Mutating a minibinder against a photolyase domain

The starting design is a 73-residue minibinder with three helices. It lays its first helix across helices and strands of its target, the photolyase/cryptochrome alpha/beta domain of deoxyribodipyrimidine photo-lyase from Buchnera aphidicola subsp. Baizongia pistaciae. Every structure and outcome here is a computed prediction, not a laboratory measurement.

Target sequence: NVNLMWFRNDLRLSDNSALHFSCRNNASTVLALFIATPKQWERHCLAPKKKMLIYKNIVALKKKITELGIIFYYYESTDYLESTNYIIEFCKIHKVTSIFFNLEYEFYERQRDKIIKKKLKKNNIIINCFHDSVL

Starting design: SERIRQNQETLELLVQFVDLVDRYEAASPAERKRIAPQFDRLIDAMFKYRNYEAGRADLRRHLKEMAAALDAQ

The two are predicted to dock like this:
Amino acid sequence: NVNLMWFRNDLRLSDNSALHFSCRNNASTVLALFIATPKQWERHCLAPKKKMLIYKNIVALKKKITELGIIFYYYESTDYLESTNYIIEFCKIHKVTSIFFNLEYEFYERQRDKIIKKKLKKNNIIINCFHDSVL
Amino acid sequence: SERIRQNQETLELLVQFVDLVDRYEAASPAERKRIAPQFDRLIDAMFKYRNYEAGRADLRRHLKEMAAALDAQ
Repeated sequence: NVNLMWFRNDLRLSDNSALHFSCRNNASTVLALFIATPKQWERHCLAPKKKMLIYKNIVALKKKITELGIIFYYYESTDYLESTNYIIEFCKIHKVTSIFFNLEYEFYERQRDKIIKKKLKKNNIIINCFHDSVL
Repeated sequence: SERIRQNQETLELLVQFVDLVDRYEAASPAERKRIAPQFDRLIDAMFKYRNYEAGRADLRRHLKEMAAALDAQ
């Protein structure tokens, strides 16, 4: 079995439900993926300093997760729709059987997740979602 | 696949870029002058597979602002 941890805004190892369960599910292999979507950053009008902080967090995560023996994959997507297609392609190439991610509650992110959940189900990939917010 | 290899190359370059920024922030003024020319090549390499000129410009602007702040210390 191959588990995929799909990082979005939860670029941390600690207090991360999806990551925790992706590592506990008797998988022979755990892969990590982060998809950057710069159009979404521009939609939120992020300042250059904020974008730099995102890059620093990605690099810190990559270094830490590599120490756990998890291969960290990076993709830069033009938008959320392409992201959904890429995840399916990624899962087919790497024989991913289960995907893990923490739920997000904003409008555009919920729309992206609705689309990817349909595609994952059509491809027989098990979906594991977690509430990783306060409460 | 080719997309996966290209993105992993970009990730390796991003790691190098962030490491270089960290070195620059910690460096003496003399070391900062030696490091500064390396940023242009590294930024260009990071963006060779993607058409995101706003991102390239944002990184260069951040570096200029960072340099100015360090010089003011």

Along that helix, binder Leu11, Leu14, Val15, Phe17, Val18 and Val21 cover a hydrophobic strip that includes target Met52, Tyr55, Val59, Phe72 and Tyr74. Binder Gln8 hydrogen-bonds to the backbone of a target strand, while binder Asp19, Asp22 and Glu25 pair with target lysines. The third helix rests near target Pro48 and Lys51.

Trial 1 changes binder Leu59 to Val, and predicted affinity is essentially unchanged. Leucine rests against target Tyr55, which the shorter valine hardly reaches, so this contact seems to matter little on its own. Leu59 stays.

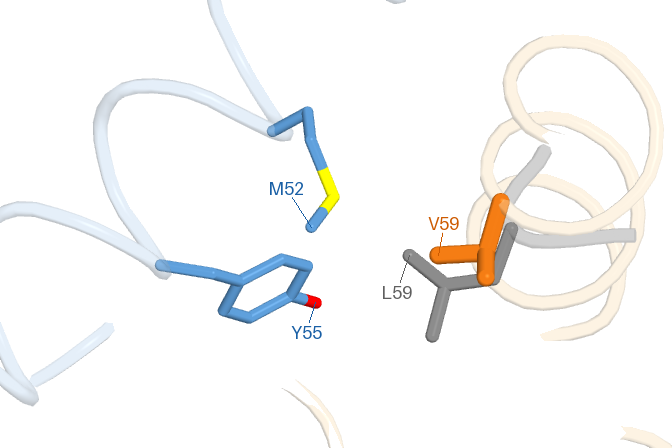
Leu59 to Val near target Met52 and Tyr55, with the old side chain gray, the new one orange and target residues blue. Here and below, any dashes link polar atoms that lie close in one sampled model; the text counts only contacts that most of the models share.

Trial 2 changes binder His62 to Tyr, which is predicted to strengthen binding. From the third helix, histidine touches target Pro48 and Met52; tyrosine keeps both and adds target Lys49. The larger ring probably covers more nonpolar surface. This becomes the best design so far.

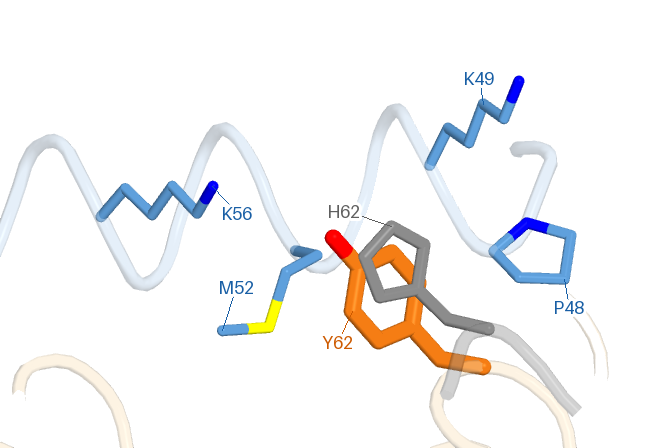
His62 to Tyr with target Pro48, Lys49, Met52 and Lys56.

Trial 3 combines Gln8 to Trp, Val18 to Ile and Glu25 to Trp in the binder's first helix, and the design ranks far lower. Previously, Gln8 bonds to the backbone of target Phe72 and Tyr74, Val18 sits among target Tyr55, Lys56 and Val59, and Glu25 pairs with that lysine. The mutant cannot be placed reliably on the target. Lost polar bonds and added bulk are plausible causes, but no single mutation can be blamed. All are discarded.

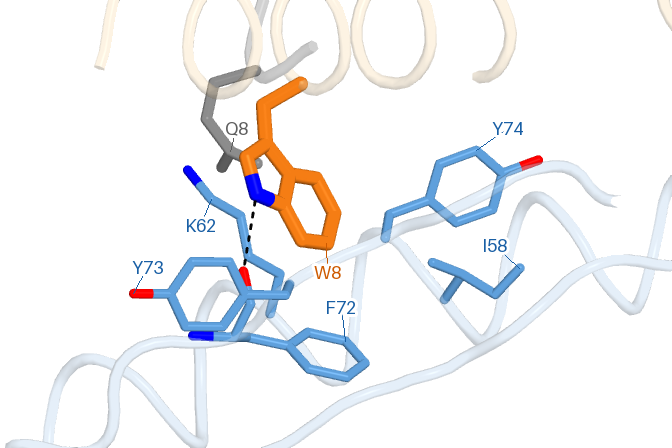
Gln8 to Trp near target Phe72, Tyr73 and Tyr74, with the old binder laid onto the new pose.

Trial 4 changes binder Asp22 to Asn, Tyr52 to Ala and Asp71 to Ala, and ranks level with the best design so far. Position 22 only grazes target Lys56 in either version, and position 71 has no lasting partner. Alanine in the loop at 52 gives up a contact with target Pro38, apparently a dispensable one. The set is not kept.

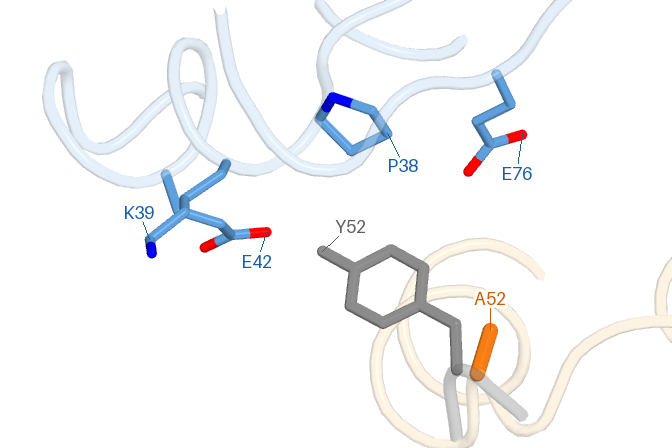
Tyr52 to Ala with target Pro38, Lys39, Glu42 and Glu76.

Trial 5 changes binder Leu11 to Trp, leaving the modelled interaction about as strong as before. Tryptophan retains leucine's contacts with target Lys62, Phe72 and Tyr74 and adds Ile58 and Val59. New hydrogen bonds appear nearby, but binder Ile4 loses target Tyr73 and Ile93, so gains and losses may cancel. Leu11 remains.

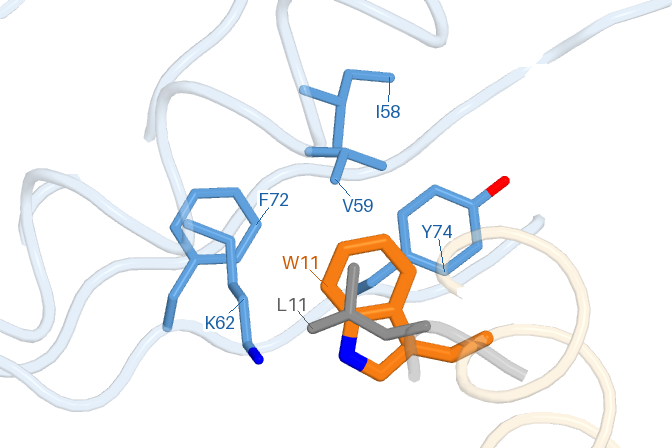
Leu11 to Trp among target Ile58, Val59, Lys62, Phe72 and Tyr74.

Trial 6 changes binder Asn7 to Gly, Ala54 to Pro and Asp58 to Val, and predicted affinity increases slightly. Asp58, in the third helix, forms a salt bridge with target Lys51 but lies near the like charge of target Glu42. Valine drops both charge interactions and lies against target Pro48 and Lys51. Gly7 gives up a hydrogen bond to target Tyr86, while binder Ile4 gains contact with that tyrosine and target Phe90. Position 54 has no steady partner. Either exchange could explain the gain, and all three mutations are carried forward.

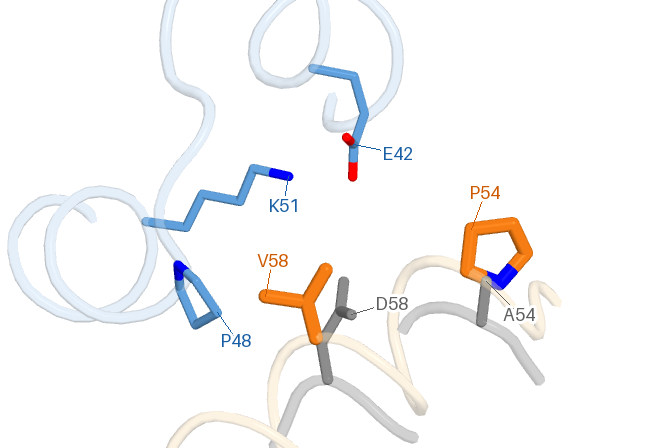
Asp58 to Val and Ala54 to Pro with target Glu42, Pro48 and Lys51.

Trial 7 changes binder Arg3 to Leu, with no appreciable change in rank. At the start of the first helix, leucine still touches target Tyr75 and Tyr86 but loses the salt bridge to target Glu89. That bridge may contribute little, or new contacts elsewhere may compensate. Arg3 is retained.

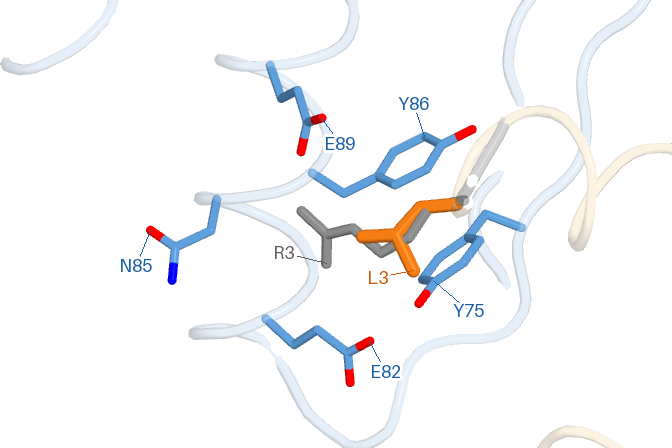
Arg3 to Leu near target Tyr75, Tyr86 and Glu89.

Trial 8 changes binder Phe47 to Arg, Val58 to Trp and Tyr62 to Glu, and the modelled interaction gets weaker. Trp58 leaves target Pro48 and Lys51 for a site including Trp41 and Tyr55. Glu62 trades the ring's contacts for a salt bridge with target Lys51, close to negatively charged target Glu42. Position 47 has little contact either way. The third helix appears to be displaced from its patch, and the set is dropped.

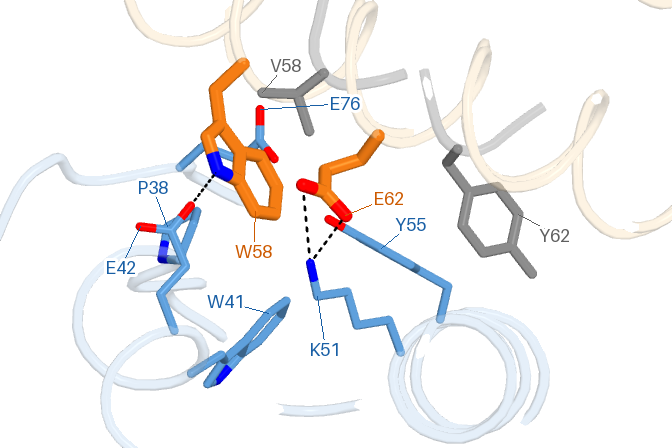
Val58 to Trp and Tyr62 to Glu near target Trp41, Glu42, Lys51 and Tyr55, with the old binder laid onto the new pose.

Trial 9 changes binder Leu13, Tyr52 and Asp71 each to Ala, and the result is slightly superior by the score. Positions 13 and 71 make no steady target contact, and position 52 loses target Lys39. In the second helix, binder Met46 now reaches target Tyr55. Two of these mutations were in the neutral set of trial 4, so Ala13 or the changed background may act indirectly. All three are kept.

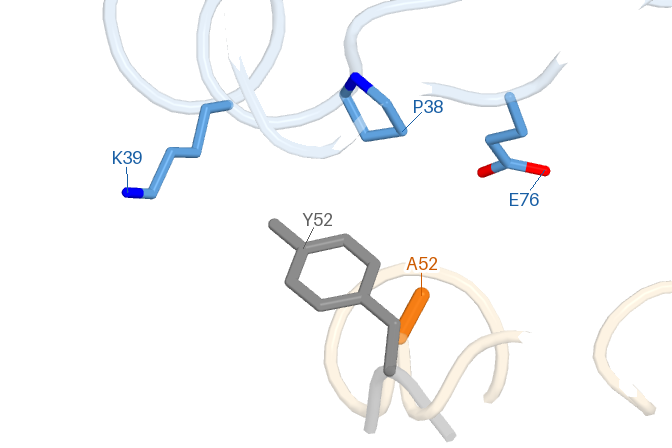
Tyr52 to Ala with target Pro38, Lys39 and Glu76.

Trial 10 changes binder Met46 to Asn and is predicted to weaken binding. The shorter, polar side chain loses target Tyr55, and binder Val18, Val21 and Asp22 also lose contacts. Methionine may both cover the aromatic ring and help seat the neighboring helix. It stays.

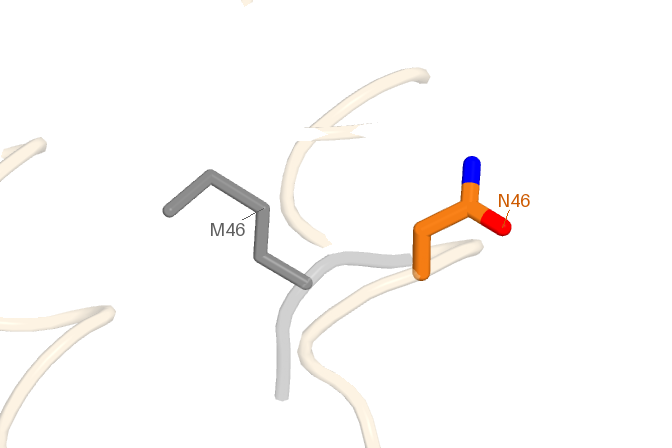
Met46 to Asn, with the old binder laid onto the new pose and no target residue near enough to draw.

Trial 11 changes binder Arg3 to Ala, Asp40 to Arg and Arg50 to Pro, and predicted affinity decreases. From its loop, Arg50 hydrogen-bonds to the backbone of target Glu76 and to Thr78, and pairs with target Glu82; proline merely brushes Thr78. Ala3 keeps target Tyr86 but loses Tyr75 and Glu82, while position 40 stays off the interface. Losing either arginine could be costly on this acidic patch. None of the mutations is kept.

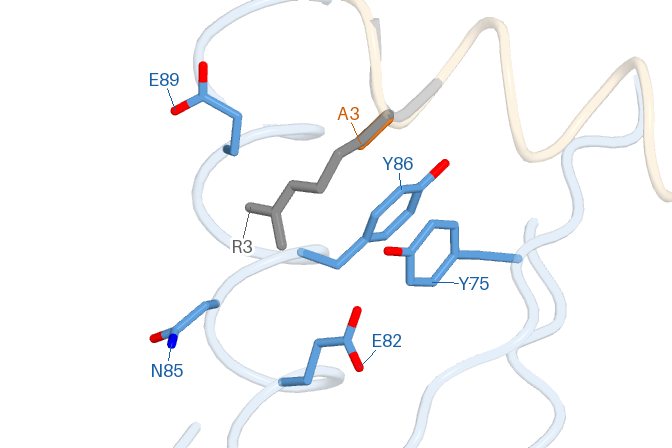
Arg3 to Ala near target Tyr75, Glu82 and Tyr86.

Trial 12 changes binder Val21 to Ala, Lys48 to Gly and Val58 to Glu, and the design ranks lower. Ala21 still touches target Met52, and binder position 48 has no stable partner. Glu58 leaves target Pro48 and Lys51 for Lys39 and lies near Glu42, while binder Met46 loses target Tyr55. Charge repulsion may contribute, though its effect is not isolated. The set is discarded.

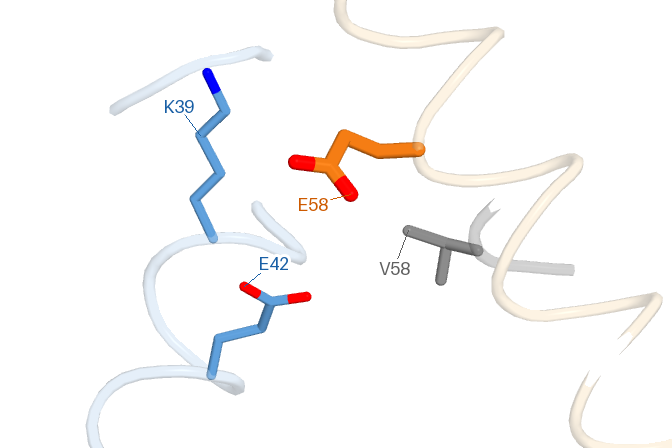
Val58 to Glu near target Lys39 and Glu42, with the old binder laid onto the new pose.

Trial 13 changes binder Ser1 to Val, which is inferior by the score. The terminal residue exchanges a hydrogen bond to target Glu89 for nonpolar contact with target Ile93. Farther away, binder Met46 loses target Tyr55 and binder Arg50 loses its hydrogen bond to target Thr78, suggesting a shift that the local contacts do not explain. Ser1 remains.

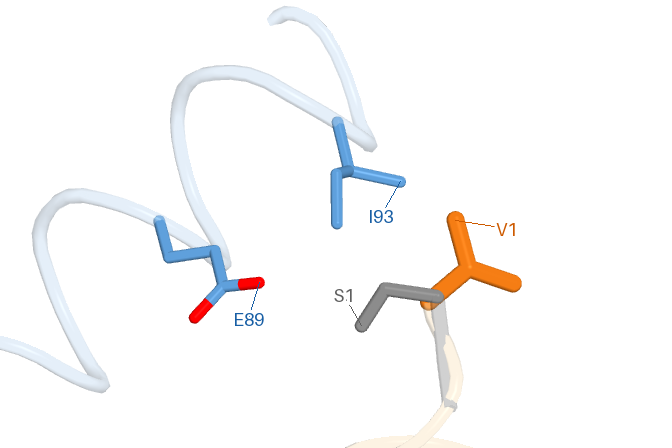
Ser1 to Val with target Glu89 and Ile93.

Trial 14 changes binder Pro54 to Ala, Val58 to Asp and Leu63 to Ile, and predicted affinity holds about steady. Asp58 loses target Pro48 but regains the salt bridge with target Lys51; the other two positions have little or no contact. Since this reverses two mutations of trial 6, it cautions against crediting that gain to valine alone. The set is not adopted.

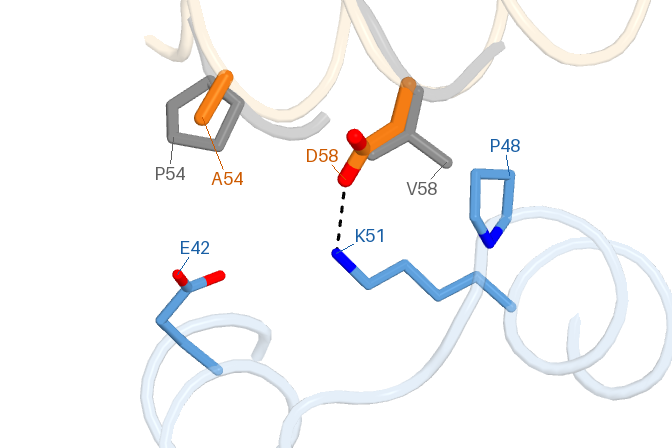
Val58 to Asp and Pro54 to Ala with target Glu42, Pro48 and Lys51.

The best design overall comes from trial 9. It carries Asn7 to Gly, Leu13 to Ala, Tyr52 to Ala, Ala54 to Pro, Asp58 to Val, His62 to Tyr and Asp71 to Ala. It ranks far higher than the start, and its interface is predicted with confidence.

Final design: SERIRQGQETLEALVQFVDLVDRYEAASPAERKRIAPQFDRLIDAMFKYRNAEPGRAVLRRYLKEMAAALAAQ

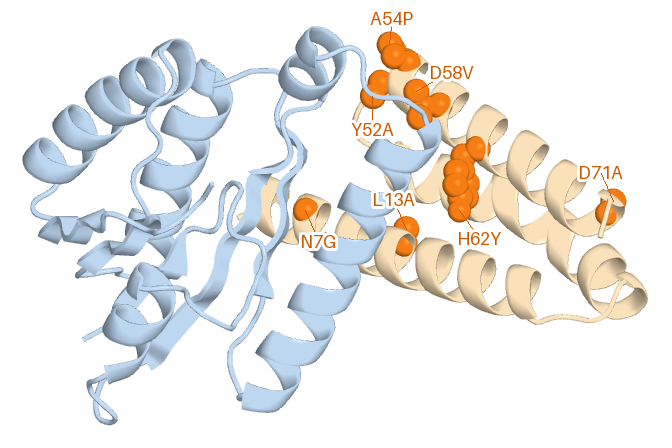
The final complex, with the target pale blue, the binder pale orange and side chains that differ from the start as orange spheres.

Against this target, the predictions favor a binder whose nonpolar positions 11, 14, 15, 17, 18 and 21 cover the hydrophobic strip, with acidic residues alongside for target Lys56 and Lys63. Single mutations support tyrosine at binder position 62 against target Pro48, Lys49 and Met52, methionine at 46 against target Tyr55, and serine at 1 for target Glu89. Less directly, combined mutations support keeping binder Gln8 and Arg50, both bonded to the target's backbone. Binder position 58 accepts compact valine or aspartate, whereas sets with tryptophan or glutamate there rank lower. The predictions disfavor sets that replace polar anchors with bulky rings or proline, or that pull the third helix off target Pro48, and they do not reward extra contacts for their own sake.